# Editing a minibinder against lumazine protein

The target is lumazine protein: MFKGIVQGVGIIKKISKNDDTQRHGITFPKDILDSVEKDTVMLVNGCSVTVVRITGDVVYFDIDQAINTTTFRKLEVGNKVNLEVRPGFGSLLGKGALTGNIKGVATVDNITEEEDLLKVYIKIPKDLIENISSEDHIGINGVSNSIEEVSNDIICINYPKNLSITTNLGTLETGSEVNVETLNVSNEW

The starting binder: MVRVEAPSELEDGRIVTLEFDVPDDKFNIPPNRSNLFVSEAKDVDSGKEYKILVDVHKKSSGRFSILVAAKPI

Predicted complex (target, then binder):
């Protein structure tokens, strides 16, 4: 589990494709680079992945089963990705905690800015929208926030405006694809 | 059963120490994998009960790291 608080932004440096897997090399900012090693578990755009190798400031991950259910399928060299390292034992987790299990990909419908808010409107796939309600927490590219409003298949999330700078949320535009994590909001959790 | 204590942050921002039992079979996982499950815990100070999500993670070293998130029952 993870806090759902992005620690920094990486840049896709290299993508190597095999039949069953893709290896992504991501350039890490120094402060996150200093806190990771081989076998470190972390979120990349909200998807749980394990460090397989580090070369200089480039951290490598193998993506296999998540390719078809996440935005990794369409990532390109130069794309920005949100990073969060799995917290250590004794770390504080709140109700916004994420597991790193991406439920699907959604599309940005609209983005507006108000005073101190970045308002993001996201069109949620039919199979996911049934389990989504206002005030629930949702992970978008690994950023956890409560849902402000649900209208048909579109959700609105009000992010603190600083997240446009500290995360890849500032790169979003209409038509952008994002990873979605919903926890079991209707039954066990 | 293994008795565990771990901190969690409640909805109102209070920090509590939760006490809960982890079944032995939850530790039977490959290295660099987690077992995620729902359970119940008590606040060690108040005795108040919570619904919890537990993450039992096995490191490459064979050591375990346990995290917990809590909701009201």
């Amino acid at each position: 589990m993870f806090k759902g608080i992005v620690q920094g932004v990486g840049i896709i440096k290299k993508i190597s494709k095999n039949d069953d897997t893709q290896r992504h090399g991501i350039t890490f900012p120094k402060d996150i680079l200093d806190s990771v090693e081989k076998d470190t578990v972390m979120l990349v755009n909200g998807c749980s992945v394990t460090v397989v190798r580090i070369t200089g400031d480039v951290v490598y991950f193998d993506i296999d089963q998540a390719i078809n259910t996440t935005t990794f399928r369409k990532l390109e060299v130069g794309n920005k990705v949100n990073l969060e390292v799995r917290p250590g034992f004794g770390s504080l987790l709140g109700k916004g905690a994420l597991t790193g299990n991406i439920k699907g990909v959604a599309t940005v419908d609209n983005i507006t800015e108000e005073e101190d808010l970045l308002k993001v409107y996201i069109k949620i796939p039919k199979d996911l929208i049934e389990n989504i309600s206002s005030e629930d927490h949702i992970g978008i590219n690994g950023v956890s926030n409560s849902i402000e409003e649900v209208s048909n298949d579109i959700i609105c999330i009000n992010y603190p405006k600083n997240l446009s700078i500290t995360t890849n949320l500032g790169t979003l535009e209409t038509g952008s694809e994002v990873n979605v994590e919903t926890l079991n909001v209707s039954n066990e959790w | 059963m293994v008795r565990v204590e771990a901190p969690s942050e409640l909805e109102d921002g209070r920090i509590v120490t939760l006490e809960f039992d982890v079944p032995d079979d939850k530790f039977n996982i490959p290295p660099n994998r987690s077992n995620l499950f729902v359970s119940e815990a008590k606040d060690v100070d108040s005795g108040k009960e919570y619904k919890i999500l537990v993450d039992v993670h096995k490191k490459s070293s064979g050591r375990f790291s346990i995290l917990v998130a809590a909701k009201p029952i």

All structures and binding effects here are computed predictions, and experiments might show something different.

## Round 1: Ser60Tyr + Ser65Asp

The binder's loop residue Ser60 hydrogen-bonds to target Asp39, and Ser65, on strand 5, to target Arg86. What happens with an aromatic ring and an acid in their places?

Prediction: The modelled interaction gets slightly stronger, and both edits enter the running best. Tyr60 rests against Asp39 and Asp65 against target Phe89, without the old hydrogen bonds. Neither edit can take the credit alone.

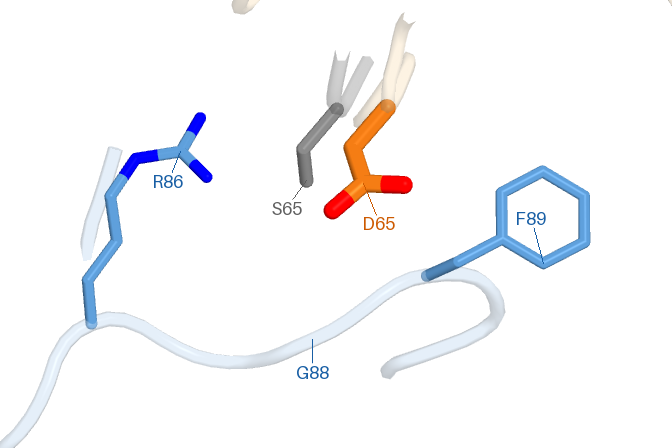
Ser65Asp with target Arg86, Gly88 and Phe89; the old side chain is gray, the new one orange and the target's residues blue. Throughout, dashed lines are the polar contacts of just the one model drawn; a bond that most other predictions lack is treated as absent in the text.

## Round 2: Pro7Lys

On binder strand 1, Pro7 lies against target Gly90 and Leu92. How does a flexible, charged lysine compare?

Prediction: The modelled interaction is about the same, so Pro7 stays. Lys7 only grazes target Ser91 and Leu92, and gains and losses elsewhere may cancel.

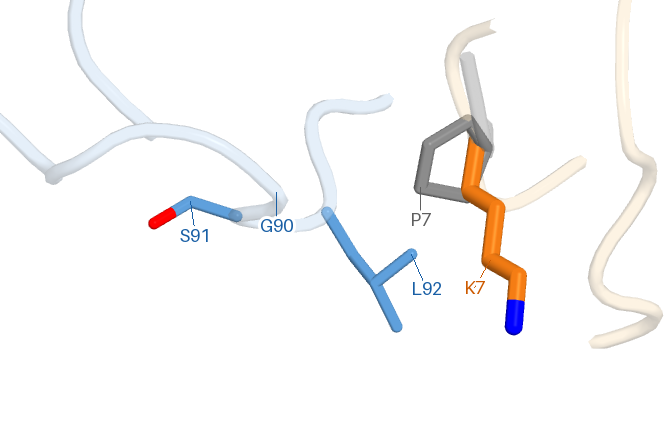
Pro7Lys with target Gly90, Ser91 and Leu92.

## Round 3: Ser8Val

Next along the binder strand, Ser8 hydrogen-bonds to the backbone of target Leu93. What does valine, a common strand residue, do here?

Prediction: It weakens the modelled interaction and is dropped. Val8 makes no lasting contact, and binder Glu9 loses its backbone bond to Leu93. The serine hydroxyl probably helps align the strand in this pose.

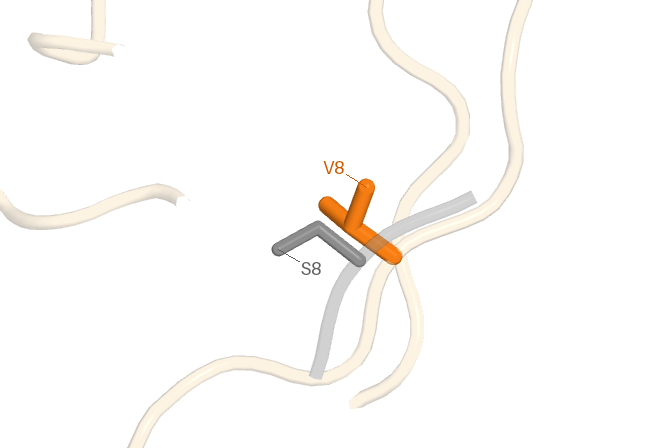
Ser8Val, with the old binder overlaid on the new pose and no target residue near enough to draw.

## Round 4: Lys71Leu

Lys71, on binder strand 5, lies along target Trp189 and hydrogen-bonds to its backbone. What if it becomes purely hydrophobic?

Prediction: The modelled interaction gets weaker, and Lys71 remains. Leu71 meets target Val185 instead. Lysine likely suits this site because it offers both a hydrocarbon stem for the ring and an amine for the backbone.

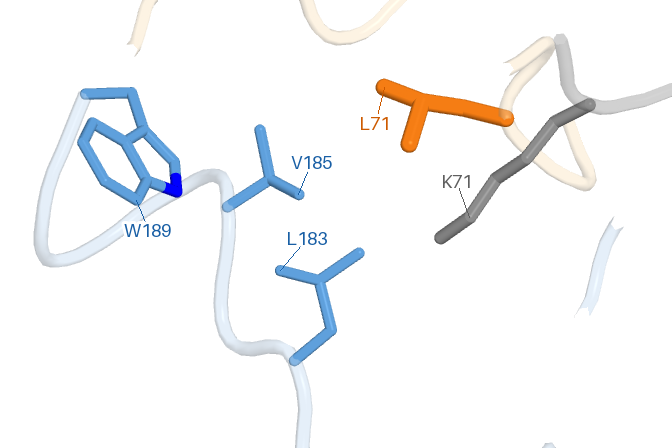
Lys71Leu with target Leu183, Val185 and Trp189.

## Round 5: Ile52Tyr

Ile52, on binder strand 4, only brushes target Trp189. What comes of a larger, aromatic side chain?

Prediction: The modelled interaction becomes far weaker, and the edit is discarded. The binder cannot be placed reliably, so contacts offer no explanation. Tyrosine might disturb the binder's own packing.

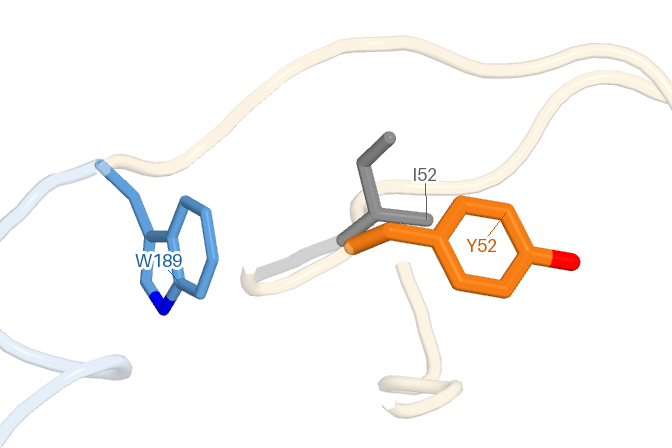
Ile52Tyr with target Trp189.

## Round 6: Arg3Lys + Tyr60Ser

Binder Arg3, on strand 1, has no steady partner, while Tyr60 touches target Asp39. What follows from exchanging one positive residue for another and restoring the serine?

Prediction: The modelled interaction hardly changes, and the running best stands. Lys3 stays unengaged, Ser60 skims Asp39, and binder Asp65 gains a salt bridge to target Arg86. The tyrosine ring seems dispensable here.

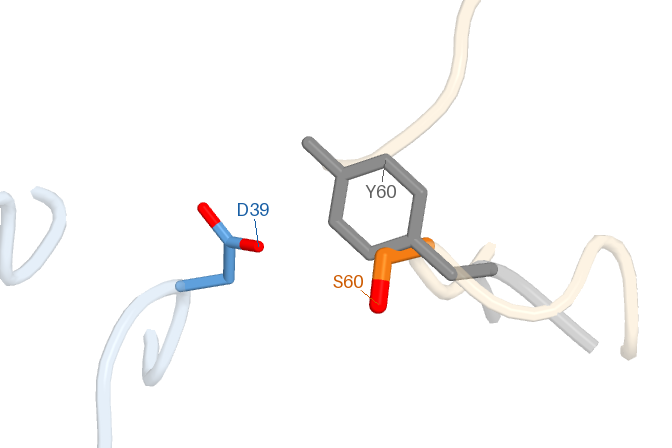
Tyr60Ser with target Asp39.

## Round 7: Tyr60Ser + Asp65Asn + Lys71Leu

Binder Tyr60, Asp65 and Lys71 contact target Asp39, Phe89 and Trp189, respectively. How does the design fare with that ring and both charges removed?

Prediction: A weaker modelled interaction results, and none of the edits is kept. Ser60 has no steady contact, Asn65 only grazes target Pro87 to Phe89, and Leu71 again meets target Val185. Lys71Leu was unfavorable alone and may account for the loss.

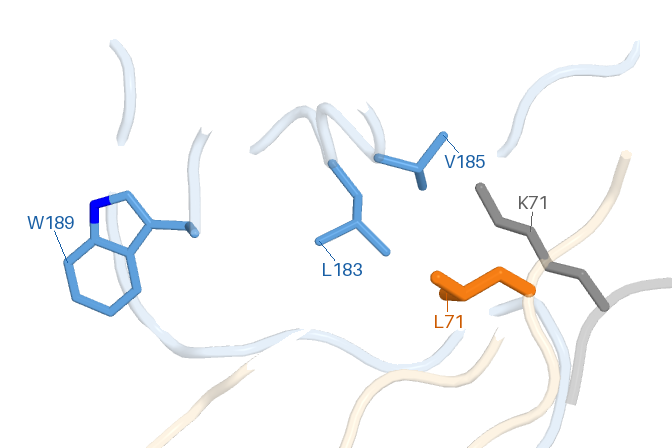
Lys71Leu beside target Leu183, Val185 and Trp189.

## Round 8: His57Arg

His57, on binder strand 4, sits against target Arg86. What does a longer, positively charged side chain do there?

Prediction: The modelled interaction gets much weaker, so His57 is retained. No dependable binding pose emerges. Crowding and repulsion between the two arginines are plausible causes.

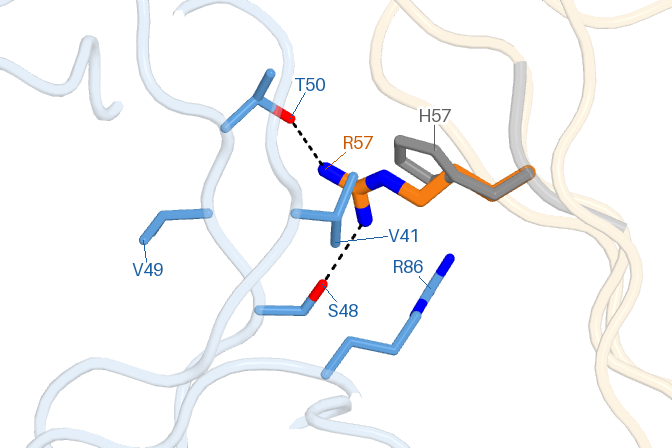
His57Arg, with the old binder overlaid on the new pose, near target Val41, Ser48, Val49, Thr50 and Arg86.

## Round 9: Leu53Ser + Ala70Val

Leu53, on binder strand 4, nestles among target Met1, Val185 and Trp189, while Ala70, on strand 5, brushes target Lys95 and Trp189. What if the first shrinks and the second grows?

Prediction: The pair makes the modelled interaction far weaker and is set aside. The binder's placement becomes uncertain. Losing leucine from a hydrophobic cluster is a likely cause, though Val70 may contribute.

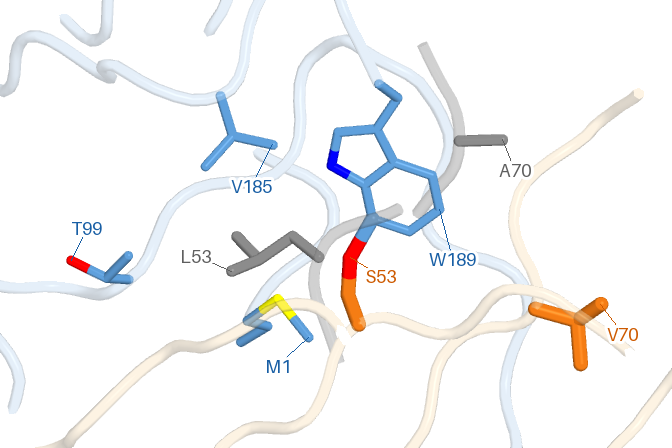
Leu53Ser + Ala70Val with target Met1, Thr99, Val185 and Trp189.

## Round 10: Tyr60Arg

Binder Tyr60 leans on the target's acidic Asp39. How does a positive charge fare in this loop?

Prediction: The modelled interaction weakens, and Tyr60 stays. Arg60 forms a salt bridge with target Glu37 and a hydrogen bond to the backbone of target Lys38, while binder Pro7 leaves target Gly90. These contacts do not readily explain the loss, and they show that a new salt bridge guarantees no gain.

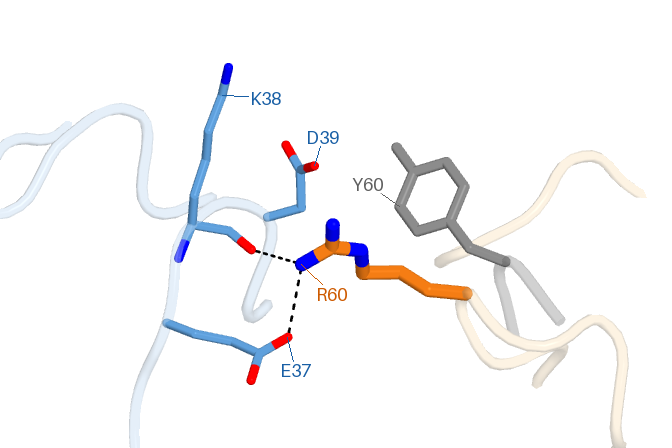
Tyr60Arg with target Glu37, Lys38 and Asp39.

## Round 11: Lys59Leu

Lys59, on binder strand 4, makes no lasting contact with the target. What happens when leucine replaces it?

Prediction: The modelled interaction gets far stronger, and Leu59 joins the running best. It only grazes target Val41, but the binder shifts. Binder Pro7 and Glu9 now lie against target Phe89, and Glu9 pairs backbone to backbone with target Gly90. Pro7 gives up target Gly90 and Leu92, and binder Ser8 loses its bond to target Leu93.

The gain probably comes from this new seating more than from leucine's own light contact. Removing a charge near hydrophobic Val41 may make the shift possible.

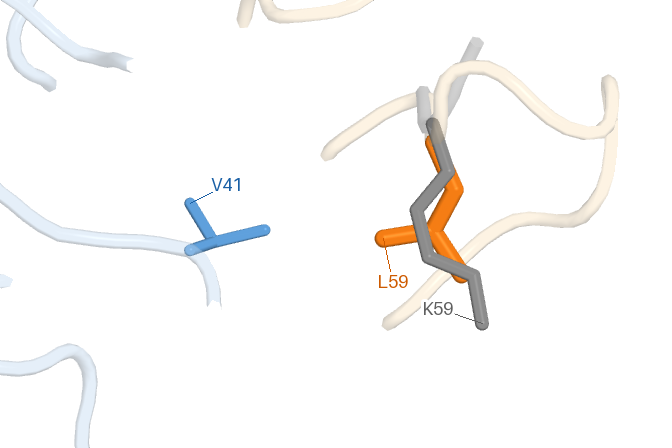
Lys59Leu near target Val41, with the old binder overlaid on the new pose.

## Round 12: Ser34Thr + Val68Phe

Ser34, on binder strand 3, touches target Thr99 and bonds through its backbone to target Asn101. Binder Val68, on strand 5, skims target Met1, Gly90 and Ser91. What does added bulk at both positions do?

Prediction: The modelled interaction is much weaker, and both edits are dropped. With no trustworthy pose to inspect, crowding is only a guess, and either edit could be responsible.

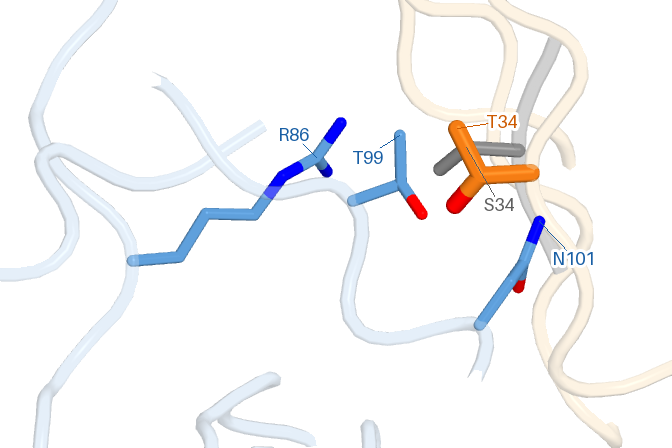
Ser34Thr with target Arg86, Thr99 and Asn101.

## Round 13: Pro7Lys + Phe27Leu + Arg63Lys

Binder Pro7 now rests on target Phe89. Neither the binder's loop residue Phe27 nor its strand 5 residue Arg63 has a steady partner. What is the effect of changing all three?

Prediction: A slightly stronger modelled interaction carries all three into the running best. Lys7 keeps the Phe89 contact, the other two remain unengaged, and binder Asn32 loses a hydrogen bond to target Thr50. The contacts leave this small gain unexplained.

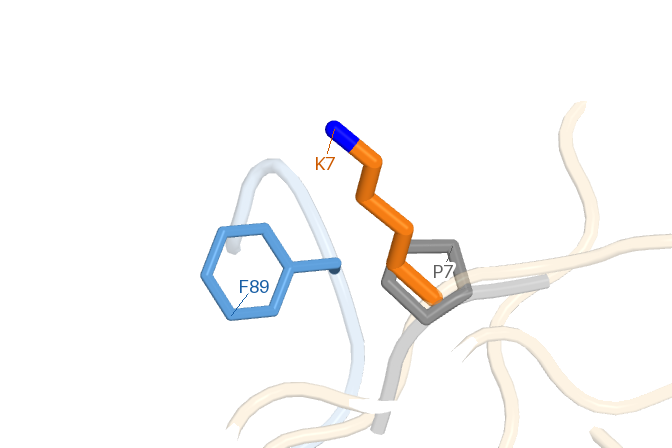
Pro7Lys with target Phe89.

## Round 14: Glu5Ile + Lys7Pro + Tyr60Ala

Binder Glu5, on strand 1, has no lasting contact, Lys7 meets target Phe89, and Tyr60 now lies on target Thr50. What if all three become nonpolar?

Prediction: The modelled interaction gets weaker, leaving the running best unchanged. Ile5 is unengaged, Pro7 still meets Phe89, and Ala60 loses Thr50. Binder Asn32 trades its contacts with target Ser48 for a bond to Thr50. Either loss could matter, but no edit is isolated.

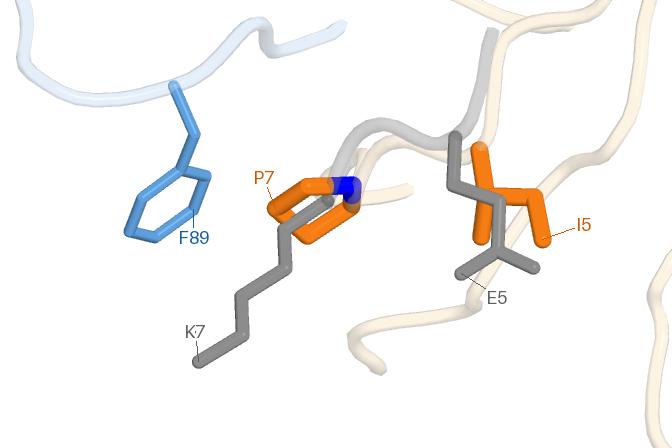
Glu5Ile + Lys7Pro with target Phe89.

## Round 15: Lys7Pro + Leu27Phe + Asp65Ser

Binder Lys7 touches target Phe89, Leu27 has no steady partner, and Asp65 holds target Arg86 by a salt bridge and a backbone hydrogen bond. How do the starting residues compare?

Prediction: Restoring them weakens the modelled interaction, so they are not kept. Pro7 meets Phe89 and Phe27 stays unengaged. Ser65 hydrogen-bonds to Arg86 but cannot pair charges with it, and binder Asn32 again leaves target Ser48. Both losses may contribute, as may Lys7Pro, which the previous round shares.

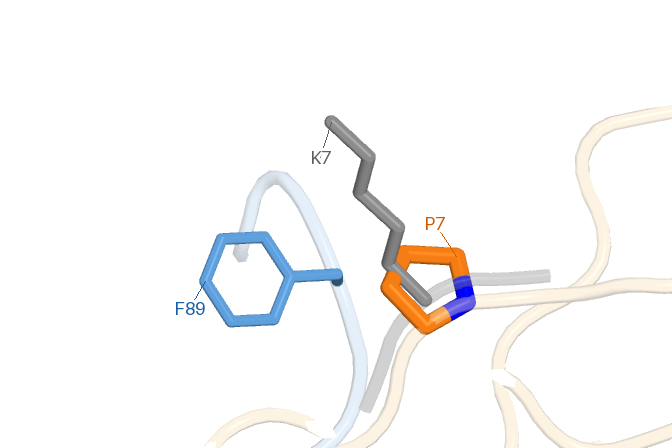
Lys7Pro with target Phe89.

## Round 16: Phe37Val

Phe37, on binder strand 3, makes only glancing contact with target Val185. What does a smaller hydrophobic residue do?

Prediction: The modelled interaction turns far weaker, and Phe37 stays. No convincing pose is found. The ring may support the binder's fold, which its target contacts would not reveal.

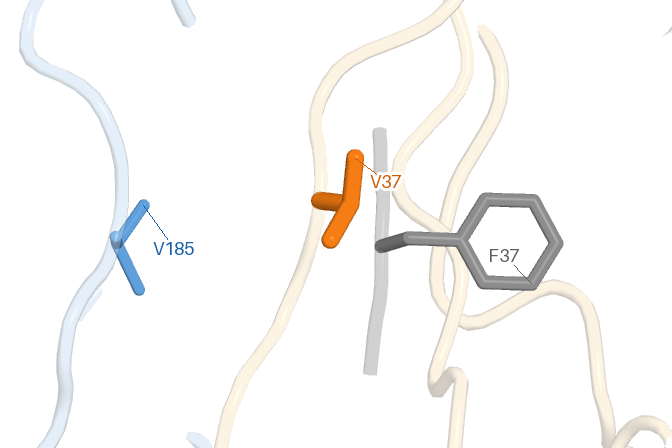
Phe37Val with target Val185.

## Round 17: Arg33His + Leu36Tyr

On binder strand 3, Arg33 brushes target Asn101, and Leu36 fits against target Thr99, Leu183 and Val185. What happens with rings at both positions?

Prediction: The modelled interaction gets far weaker, and neither edit survives. His33 grazes target Gln65 and Asn101. Tyr36 exchanges Leu183 for target Met1 and hydrogen-bonds to the Val185 backbone. Meanwhile, binder Lys7 and Ile15 lose target Phe89. The larger tyrosine may push the binder out of position, though His33 cannot be excluded.

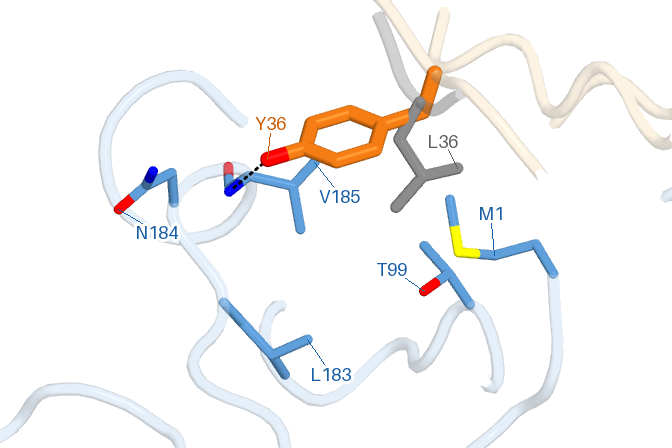
Leu36Tyr with target Met1, Thr99, Leu183, Asn184 and Val185.

## Round 18: Glu9Leu

Binder Glu9 lies against target Phe89 and Ser91 and pairs with the backbone of target Gly90. What if leucine replaces the acid?

Prediction: The modelled interaction holds about level, and Glu9 remains. Leu9 preserves those contacts and adds a backbone bond with target Leu92, while others come and go elsewhere. Backbone pairing seems to matter more here than charge.

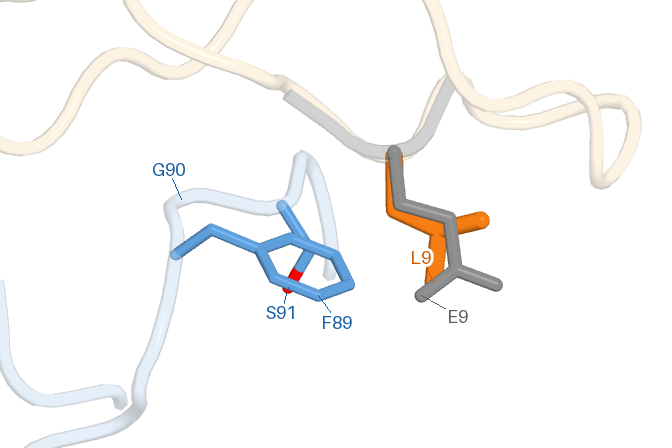
Glu9Leu with target Phe89, Gly90 and Ser91.

## The overall best design

The overall best comes from round 13: MVRVEAKSELEDGRIVTLEFDVPDDKLNIPPNRSNLFVSEAKDVDSGKEYKILVDVHKLYSGKFDILVAAKPI

It carries Pro7Lys + Phe27Leu + Lys59Leu + Ser60Tyr + Arg63Lys + Ser65Asp. Its modelled interaction is far stronger than the starting binder's, with a confidently predicted interface, and Lys59Leu supplies the largest step.

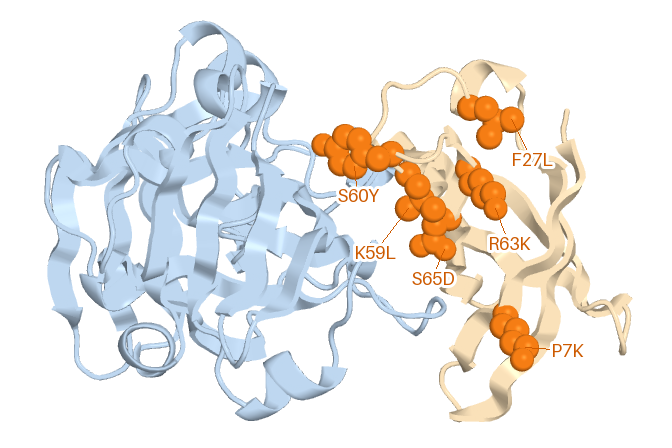
The final complex, with the target pale blue, the binder pale orange and side chains that differ from the start as orange spheres.

## What does this target want from a binder?

The predictions favor a sheet that presents aliphatic side chains to the target's hydrophobic patch of Met1, Leu183, Val185 and Trp189. Binder Leu36, Val38, Leu53, Leu67 and Ala69 cover this area, while Lys51 and Lys71 lie along Trp189 and hydrogen-bond to the target's backbone.

Around target Arg86, the favored design places the acids Asp55 and Asp65 together with His57. Target Phe89 is covered by binder positions 7, 9, 15 and 67, with position 9 accepting either glutamate or leucine as its backbone pairs with target Gly90. Binder Asn32 supplies hydrogen bonds to target Ser48, and leucine is strongly preferred to lysine at binder position 59.

In the binder, the predictions disfavor arginine at 57 or 60, leucine at 71 and, in the earlier pose, valine at 8. Combined edits also caution against a small polar residue at 53 and extra bulk at 36 or 68. Ile52 and Phe37 are best preserved, since the replacements tried sharply weaken predicted binding even though both residues scarcely reach the target.